The target is the monooxygenase YcnE from Clostridiaceae. The site approached here is a lysine-bearing loop, together with neighbouring parts of helices and a strand, and it offers a mixture of charged side chains and accessible backbone.

Target sequence: MITIISNNIIQEQKQQTFLSIVKKMAEESRKEKGCISYTIHQNTQNSLHYCIIEQWEDENAISYHNNTEHFKTLVPQIRECRTEQKQINHFRIMNI

Starting antibody Fv: VH: EVQLVESGGGVVQPGRSLRLSCAASGFTFSKYWMHWVRQAPGRGLEWVAVIRENGNQKHYVDSVKGRFTISRDNSKNTLYLQMNSLRAEDTAVYFCASERGRRLSGLEYWGQGTLVTVSS VL: DIQMTQSPSSLSASVGDRVTITCRASQSVIKYLNWYQQKPGKAPNLLIFAADKLQSGVPSRFSGSGSGTEFTLTISSLQPEDFAAYYCLQGQRYPETFGQGTRLEIK

Here is the predicted structure of the unmutated complex.
């Protein structure tokens, strides 16, 4: 199981557009068998900061996801909503 | 011995509701993903819905979204399908089936099916 | 949604014949493709999972092949009990979708 955490700082005037696009991204991604979860979180102390937390079965599931039509279509649109490059990290669950 | 037994089928008028049940035994129900599959008389198979092991993911075929709700009670080893606003095209035999989730697997165990007839 | 196109829709064959049934997916399903047999009035029975893996208890005359978008079920020597309907099911993307089925009849 691999967790992806991405931090996105959104332009104020594009917040509703961003939420509409990521809602669609989450809905489409959850239809993939390899998707364990896909959730969007707003920072309680910065309303323009959104964290996307994804859980995937394995690297093959992520590779498949990155080649889907919804990924290819929606990722560029999400990028246009940000003020800066996203921070993204991949984590493996520790069984402790 | 594994068993899946559906119940709750019957004849109902359009717009009415039914609740289907699937009683499971002979395997660790809480580890399996559970599905509903239906077959209209003389027709092929149609996948209807899935619920993952903890109920944390549910997916439906578009024709039943907003009308059908899949659920499970792991303490009772029972799968449910609440069918609201039934239509004539929902007439089918409804099967429950089980899948060993989180791997390349198929619908390994099947019930006998229960008939739902929606007619005026 | 991923459409599954199954061919042929029906097939007549004799005991001992080799039979091939195909499914094509409108998008890649990798190996999330399963094959089922259904006899009249009965529930389906899993034959092949993960495109090419034989389910426990299924005779070795059944085999599956393929990946991505094109898949094949082969019965190497038909037996009387193999006359049934056959379905493929893709499980890569929800909604899962069956092929329309192939009815295999005795010639």
């Amino acid at each position: 199981m691999i967790t992806i955490i991405s931090n996105n700082i959104i332009q104020e005037q594009k917040q509703q557009t961003f939420l509409s696009i990521v809602k669609k991204m989450a809905e489409e991604s959850r239809k993939e068998k390899g998707c364990i979860s896909y959730t969007i979180h707003q920072n309680t102390q910065n309303s323009l900061h959104y964290c996307i937390i994804e859980q995937w079965e394995d690297e093959n599931a992520i590779s498949y996801h990155n080649n889907t039509e919804h990924f290819k279509t929606l990722v560029p649109q999400i990028r246009e909503c940000r003020t800066e490059q996203k921070q993204i990290n991949h984590f493996r669950i520790m069984n402790i | 011995e594994v068993q899946l037994v559906e119940s709750g089928g019957g004849v109902v008028q359009p717009g009415r509701s039914l609740r289907l049940s699937c009683a499971a035994s002979g395997f660790t129900f809480s580890k399996y993903w559970m599905h509903w599959v239906r077959q209209a008389p003389g027709r092929g198979l149609e996948w209807v819905a899935v619920i993952r092991e903890n109920g944390n993911q549910k997916h439906y075929v578009d024709s039943v979204k907003g009308r059908f709700t899949i659920s499970r009670d792991n303490s009772k080893n029972t799968l449910y399908l609440q069918m609201n606003s039934l239509r004539a095209e929902d007439t089918a035999v409804y099967f429950c089936a089980s899948e060993r989730g989180r791997r390349l697997s198929g619908l390994e165990y099947w019930g006998q099916g229960t008939l739902v007839t929606v007619s005026s | 949604d991923i459409q599954m196109t199954q061919s042929p829709s029906s097939l007549s064959a004799s005991v001992g014949d080799r039979v091939t049934i195909t499914c094509r997916a409108s998008q890649s399903v990798i190996k999330y493709l399963n094959w089922y047999q259904q006899k009249p009035g009965k529930a389906p029975n899993l034959l092949i999972f993960a495109a090419d893996k034989l389910q426990s208890g299924v005779p070795s005359r059944f085999s599956g092949s393929g990946s991505g978008t094109e898949f094949t079920l082969t019965i190497s020597s038909l037996q009387p009990e193999d006359f049934a309907a056959y379905y493929c099911l893709q499980g890569q993307r929800y909604p899962e979708t069956f092929g329309q089925g192939t009815r295999l009849e005795i010639k």

Antibody residues are marked HC (heavy chain) or LC (light chain) and numbered sequentially along each chain; unmarked residues belong to the target. All structures and effects on binding described here come from computer prediction, not from experiment.

At the outset, target K33 lies against HC W33 and LC Y32 and forms a salt bridge with HC E99. Both chains hydrogen-bond to the surrounding backbone, and the light chain also reaches Y64. Each mutant is built on the incumbent, the best design so far, and compared with it.

## Mutant 1: HC W33T + R102S + R103K

HC W33 rests against target K33, HC R103 grazes that lysine, and HC R102 has no stable partner. With threonine, lysine and serine in their respective places, predicted binding is weaker, so the starting design stays.

Of the new residues, only HC S102 brushes the target, at E57. Salt bridges appear from HC R52 to E57 and from LC E96 to K33, but HC R52 loses its hydrogen bond to the C35 backbone. Removing the aromatic wall beside K33 is a plausible cause, though it is not tested alone.

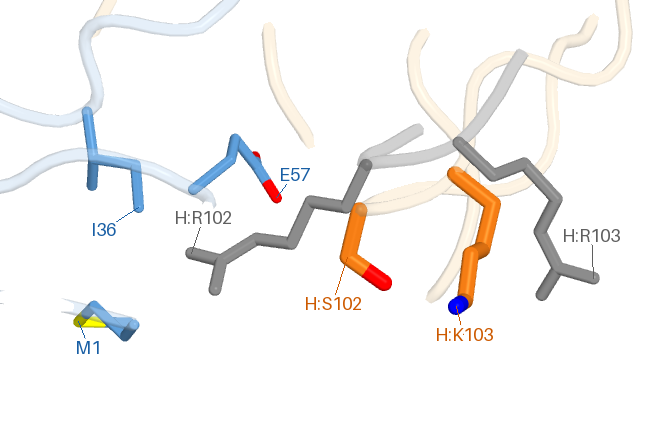
HC R102S + R103K are shown with target M1, I36 and E57, old side chains in gray, new ones in orange and target residues in blue. Each close-up shows one of several predicted models, with close polar atoms joined by dashes; the text counts only contacts that most of the models share.

## Mutant 2: LC Y32R

Arginine replaces the CDR-L1 tyrosine that flanks target K33. The modelled interaction gets stronger, and this mutant becomes the incumbent.

LC R32 still lies along K33 and adds a salt bridge to E57. K33 also gains a hydrogen bond from the LC G91 backbone and a salt bridge with LC E96. Arginine probably suits the position because its hydrocarbon stem preserves packing while its charged tip reaches the glutamate.

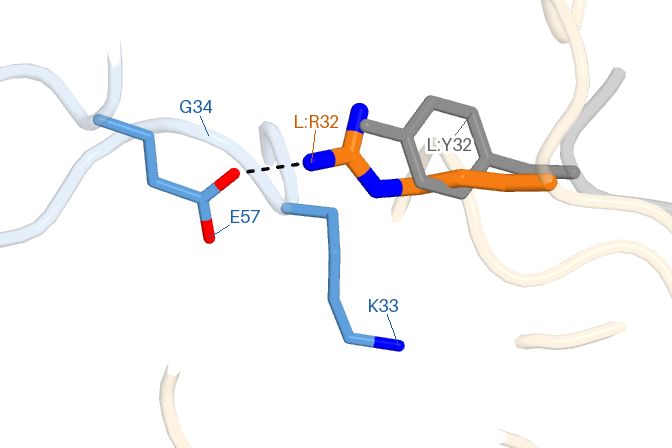
LC Y32R is shown with target K33, G34 and E57.

## Mutant 3: LC G91P + R93L + E96G

In CDR-L3, LC G91 and LC E96 both hold target K33, while LC R93 pairs with E28 and lies against K31. Replacing them together is predicted to be harmful, and the incumbent stands.

LC L93 packs against K31 and E32, but LC P91 only skims K33 and LC G96 makes no lasting contact. Depriving the lysine of polar partners probably outweighs any benefit from the leucine.

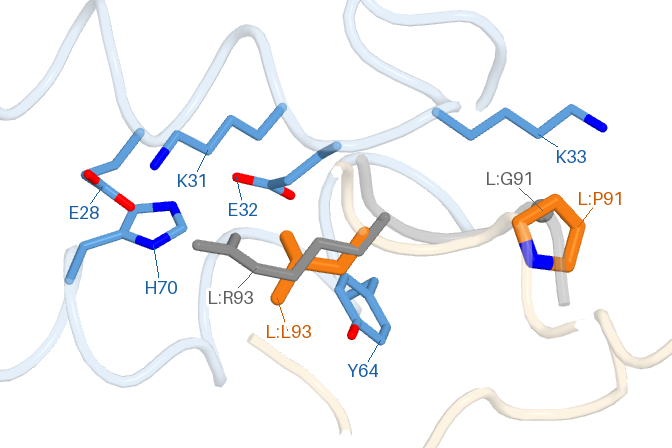
LC G91P + R93L are shown with target E28, K31, E32, K33, Y64 and H70.

## Mutant 4: LC V29T

This CDR-L1 valine, exchanged for the similarly shaped threonine, has no steady contact with the target. The mutation is predicted to be harmless but brings no gain and is not kept. Threonine finds no partner either, which may explain the indifference.

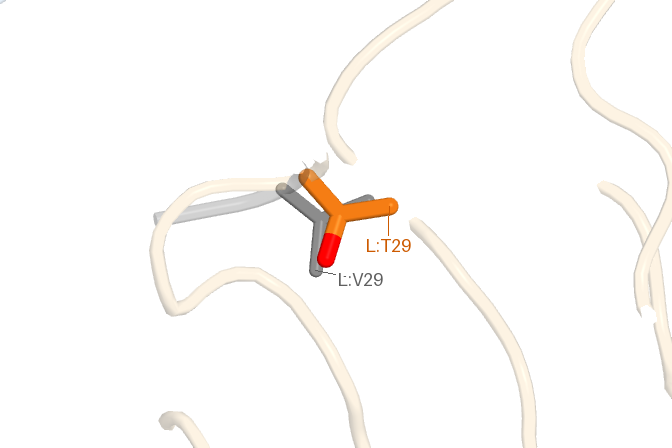
LC V29T is shown, with no target residue near enough to draw.

## Mutant 5: LC R93M

LC R93 forms a salt bridge with target E28, but also brings its positive charge close to K31, against which it packs. With methionine there, the modelled interface improves, and the mutation is carried forward.

LC M93 gives up the salt bridge and settles against K31, E32 and Y64. A flexible, neutral side chain can cover the hydrocarbon portions of charged residues without repelling the lysine, which appears to be worth more here than the ion pair.

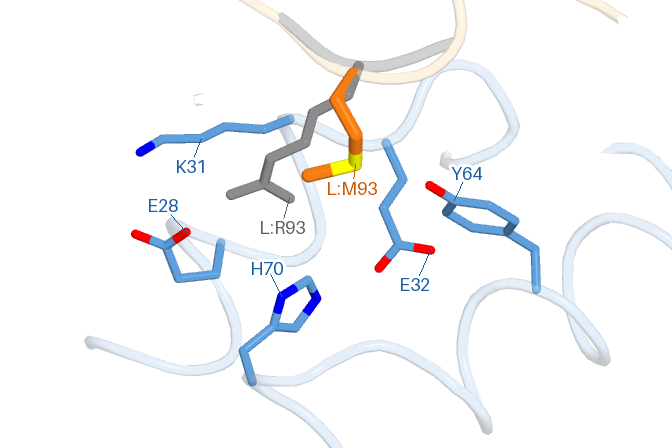
LC R93M is shown with target E28, K31, E32, Y64 and H70.

## Mutant 6: HC L104P

Proline replaces a CDR-H3 leucine that does not engage the target. Predicted binding is about the same, and the incumbent remains. The proline makes no stable contact either, and the loop seems to tolerate its more restricted backbone.

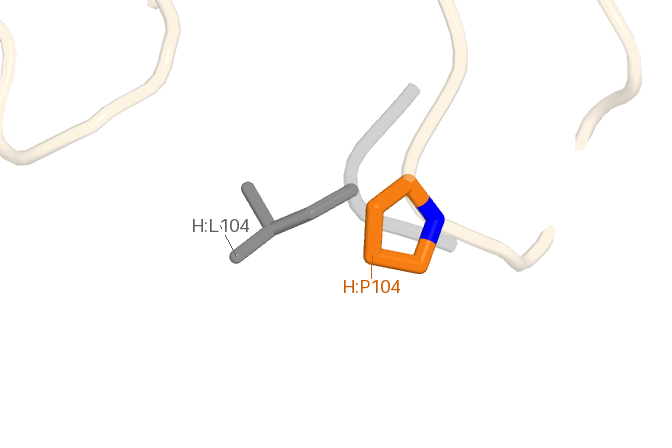
HC L104P is shown, with no target residue within drawing range.

## Mutant 7: HC Q57W

HC Q57, in CDR-H2, hydrogen-bonds to the backbone of target C35 and I36. When it becomes tryptophan, the modelled interaction gets weaker, so glutamine is retained.

The indole leans on R30 instead of making those bonds. Elsewhere, LC G91 and LC E96 lose their hold on K33. The new packing apparently cannot repay the local and distant losses together.

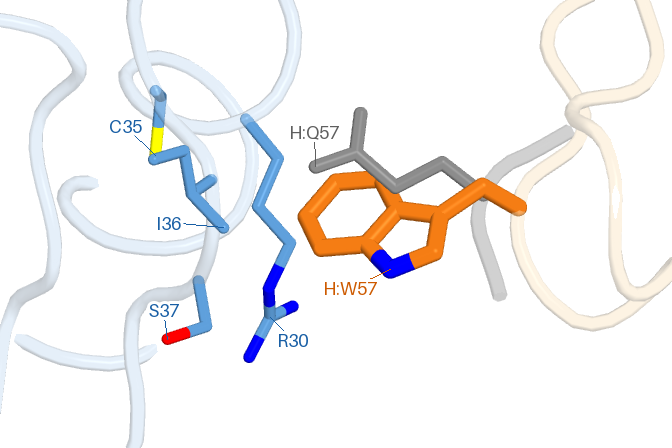
HC Q57W is shown with target R30, C35, I36 and S37.

## Mutant 8: HC Q57K + LC R32S + LC Q92S

HC Q57 bonds to the target backbone, LC R32 spans K33 and E57, and LC Q92 contacts Y64 and the K33 backbone. The modelled interface deteriorates when all three change, and the mutant is dropped.

LC S92 preserves its predecessor's contacts, and HC K57 bonds to the backbone of R30 and C35, but LC S32 falls out of contact. HC R52 and HC R103 take up E57, with HC R52 releasing C35. Losing the light-chain arginine is a likely contributor, although the effects cannot be separated.

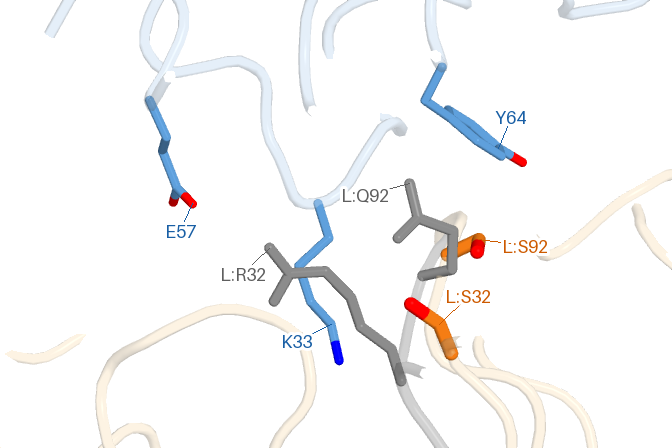
LC R32S + Q92S are shown with target K33, E57 and Y64.

## Mutant 9: LC M93L + Y94R + E96G

LC M93 covers target K31, E32 and Y64, LC Y94 holds K31 through packing and a main-chain hydrogen bond, and LC E96 pairs with K33. Predicted binding is much weaker after this triple replacement, and the incumbent is unchanged.

The antibody can no longer be placed reliably on the target, so new contacts cannot be described. Adding a positive charge and removing a negative one beside the target's lysines may be responsible.

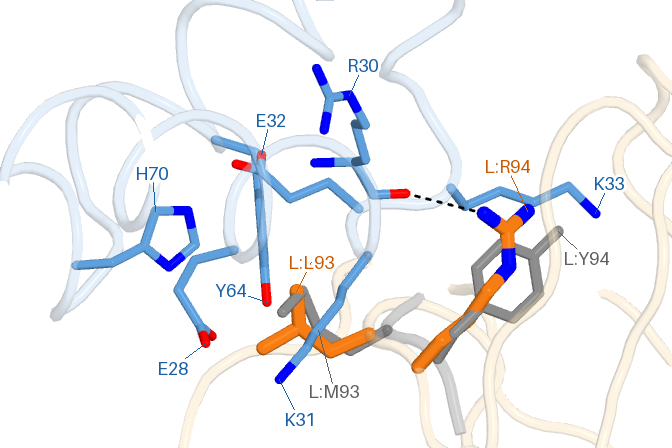
LC M93L + Y94R are shown with target E28, R30 through K33, Y64 and H70.

## Mutant 10: HC L104N + LC M93S + LC E96L

These mutations replace a non-contacting CDR-H3 leucine, the methionine over target K31, E32 and Y64, and a glutamate paired with K33. The combination is predicted to be harmful and is discarded.

LC S93 scarcely reaches K31, neither HC N104 nor LC L96 engages the target, and the LC G91 hydrogen bond to K33 disappears. Reduced packing and lost charge pairing could both contribute.

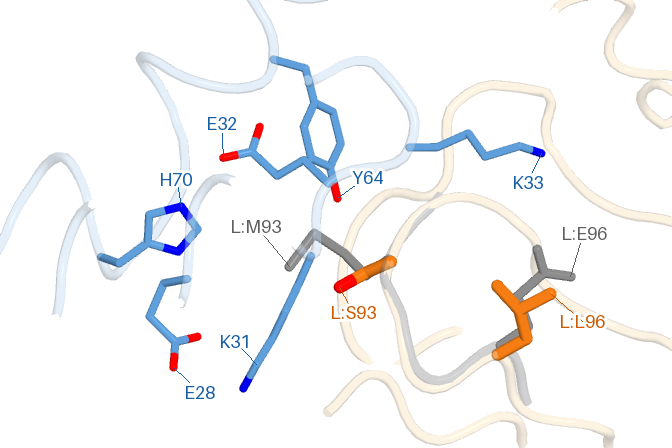
LC M93S + E96L are shown with target E28, K31, E32, K33, Y64 and H70.

## Mutant 11: LC M93S

Here the only change is to the methionine lying against target K31, E32 and Y64. The modelled interaction gets weaker, and methionine stays.

Serine again makes only glancing contact with K31. Since both residues are neutral, avoiding charge repulsion seems to be only part of the requirement: the position also appears to need nonpolar reach.

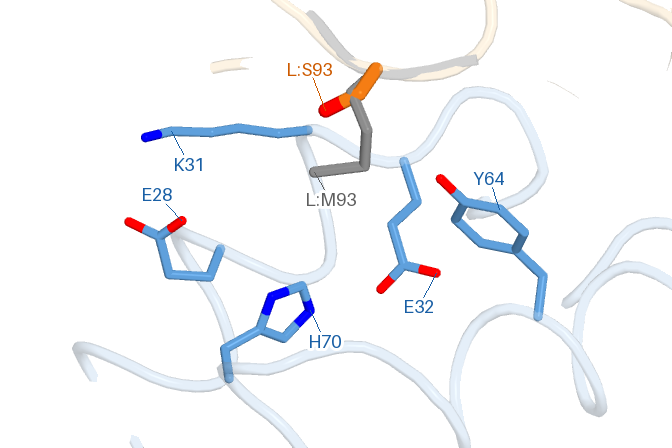
LC M93S is shown with target E28, K31, E32, Y64 and H70.

## Mutant 12: HC Q57A + HC E99K + LC R32L

The outgoing residues supply hydrogen bonds to the C35 and I36 backbone (HC Q57) and salt bridges to K33 (HC E99) and E57 (LC R32). The modelled interface deteriorates sharply, and none of the mutations is kept.

HC A57 loses contact, LC L32 retains only packing against K33, and HC K99 confronts that lysine with another positive charge. HC R52 shifts from C35 to E57, and HC H59 lets go of R30. The charge reversal is a natural suspect, but all three mutations remove polar contacts.

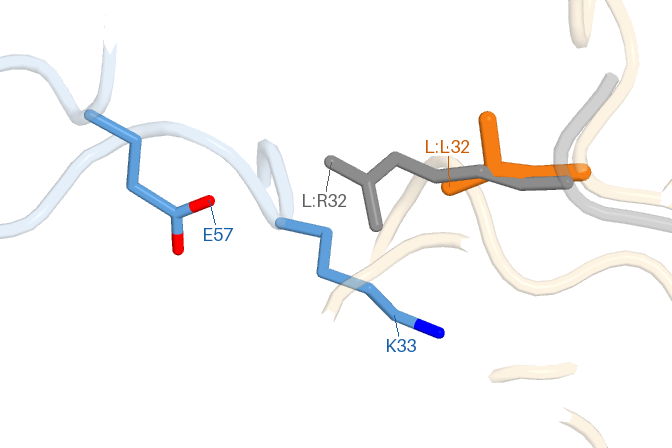
LC R32L is shown with target K33 and E57.

## Mutant 13: HC Q57M + HC R102L + LC G91D

In the incumbent, HC Q57 bonds to the target backbone, HC R102 rests on I36, and the LC G91 backbone bonds to K33. Changing them leaves predicted binding essentially level, so the incumbent holds.

HC M57 trades its hydrogen bonds for packing against R30, and HC L102 touches K33, I36 and E57. LC D91 forms a salt bridge with K33 as LC E96 loses its own. Gains may offset losses, which suggests that the glutamine is replaceable in a suitable context.

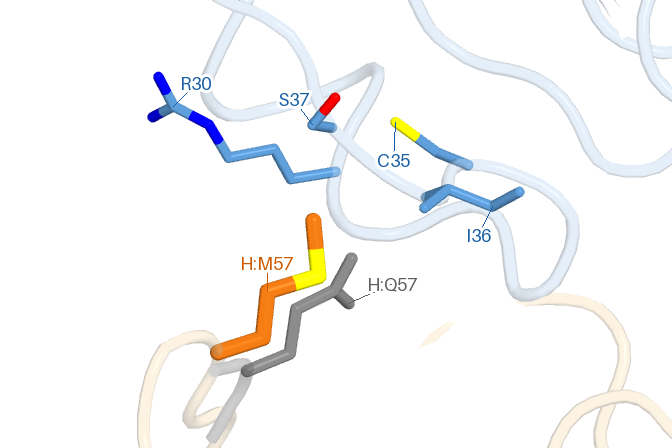
HC Q57M is shown with target R30, C35, I36 and S37.

## Mutant 14: HC R102Y

Tyrosine takes the place of the CDR-H3 arginine resting on target I36. The exchange is predicted to be harmless, without an advantage that would carry it forward. Tyrosine packs against the same isoleucine, suggesting that this contact depends more on surface than on charge.

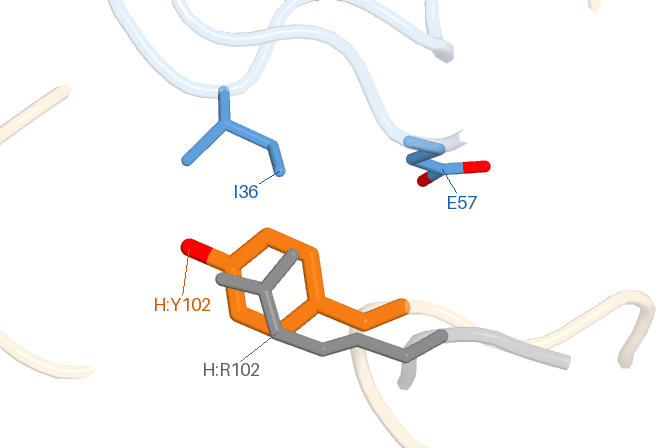
HC R102Y is shown with target I36 and E57.

## Mutant 15: HC G101R + HC L104P + LC I30V

Neither HC G101 nor HC L104, both in CDR-H3, has a steady target partner, while LC I30 lies against Y64. Predicted binding is stronger, and this mutant becomes the incumbent.

LC V30 still touches Y64, and the new heavy-chain residues remain out of contact, so their contacts do not explain the gain. Replacing glycine and adding proline might stiffen CDR-H3, but HC L104P alone is neutral, and no single mutation can be credited.

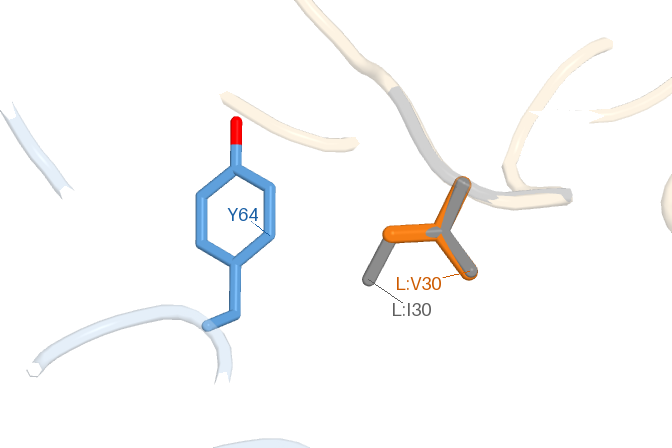
LC I30V is shown with target Y64.

## The resulting design

Mutant 15 is the best design overall, combining HC G101R + L104P with LC I30V + Y32R + R93M. Its interface is modelled with confidence, and its predicted binding is far stronger than that of the starting antibody.

Final sequence: VH: EVQLVESGGGVVQPGRSLRLSCAASGFTFSKYWMHWVRQAPGRGLEWVAVIRENGNQKHYVDSVKGRFTISRDNSKNTLYLQMNSLRAEDTAVYFCASERRRRPSGLEYWGQGTLVTVSS VL: DIQMTQSPSSLSASVGDRVTITCRASQSVVKRLNWYQQKPGKAPNLLIFAADKLQSGVPSRFSGSGSGTEFTLTISSLQPEDFAAYYCLQGQMYPETFGQGTRLEIK

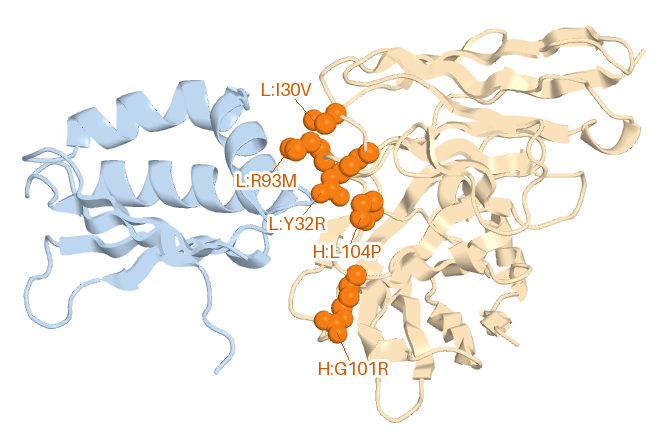
The whole final complex is shown with the target in pale blue, the antibody in pale orange and side chains that differ from the start as orange spheres.

## What the target asks of a binder

The predictions favor enclosing target K33 with aromatic surfaces, here HC W33 and LC Y94, and with acidic partners, here HC E99 and LC E96. At LC 32 they favor arginine, which reaches E57 despite lying near the like charge of K33. At LC 93 they favor a long, neutral side chain such as methionine over K31 and E32.

Around this centre, the preferred models use polar side chains at HC R52, HC Q57 and HC H59, and the main chain of LC Q92 and LC Y94, to hydrogen-bond to the target backbone. A small hydrophobic residue at LC 30 covers Y64, while LC 29, HC 102 and HC 104 tolerate some variation.

The predictions disfavor serine at LC 93 and tryptophan at HC 57. On the less direct evidence of combined mutations, they also disfavor stripping K33 of its aromatic or acidic partners, especially when positive residues take their place.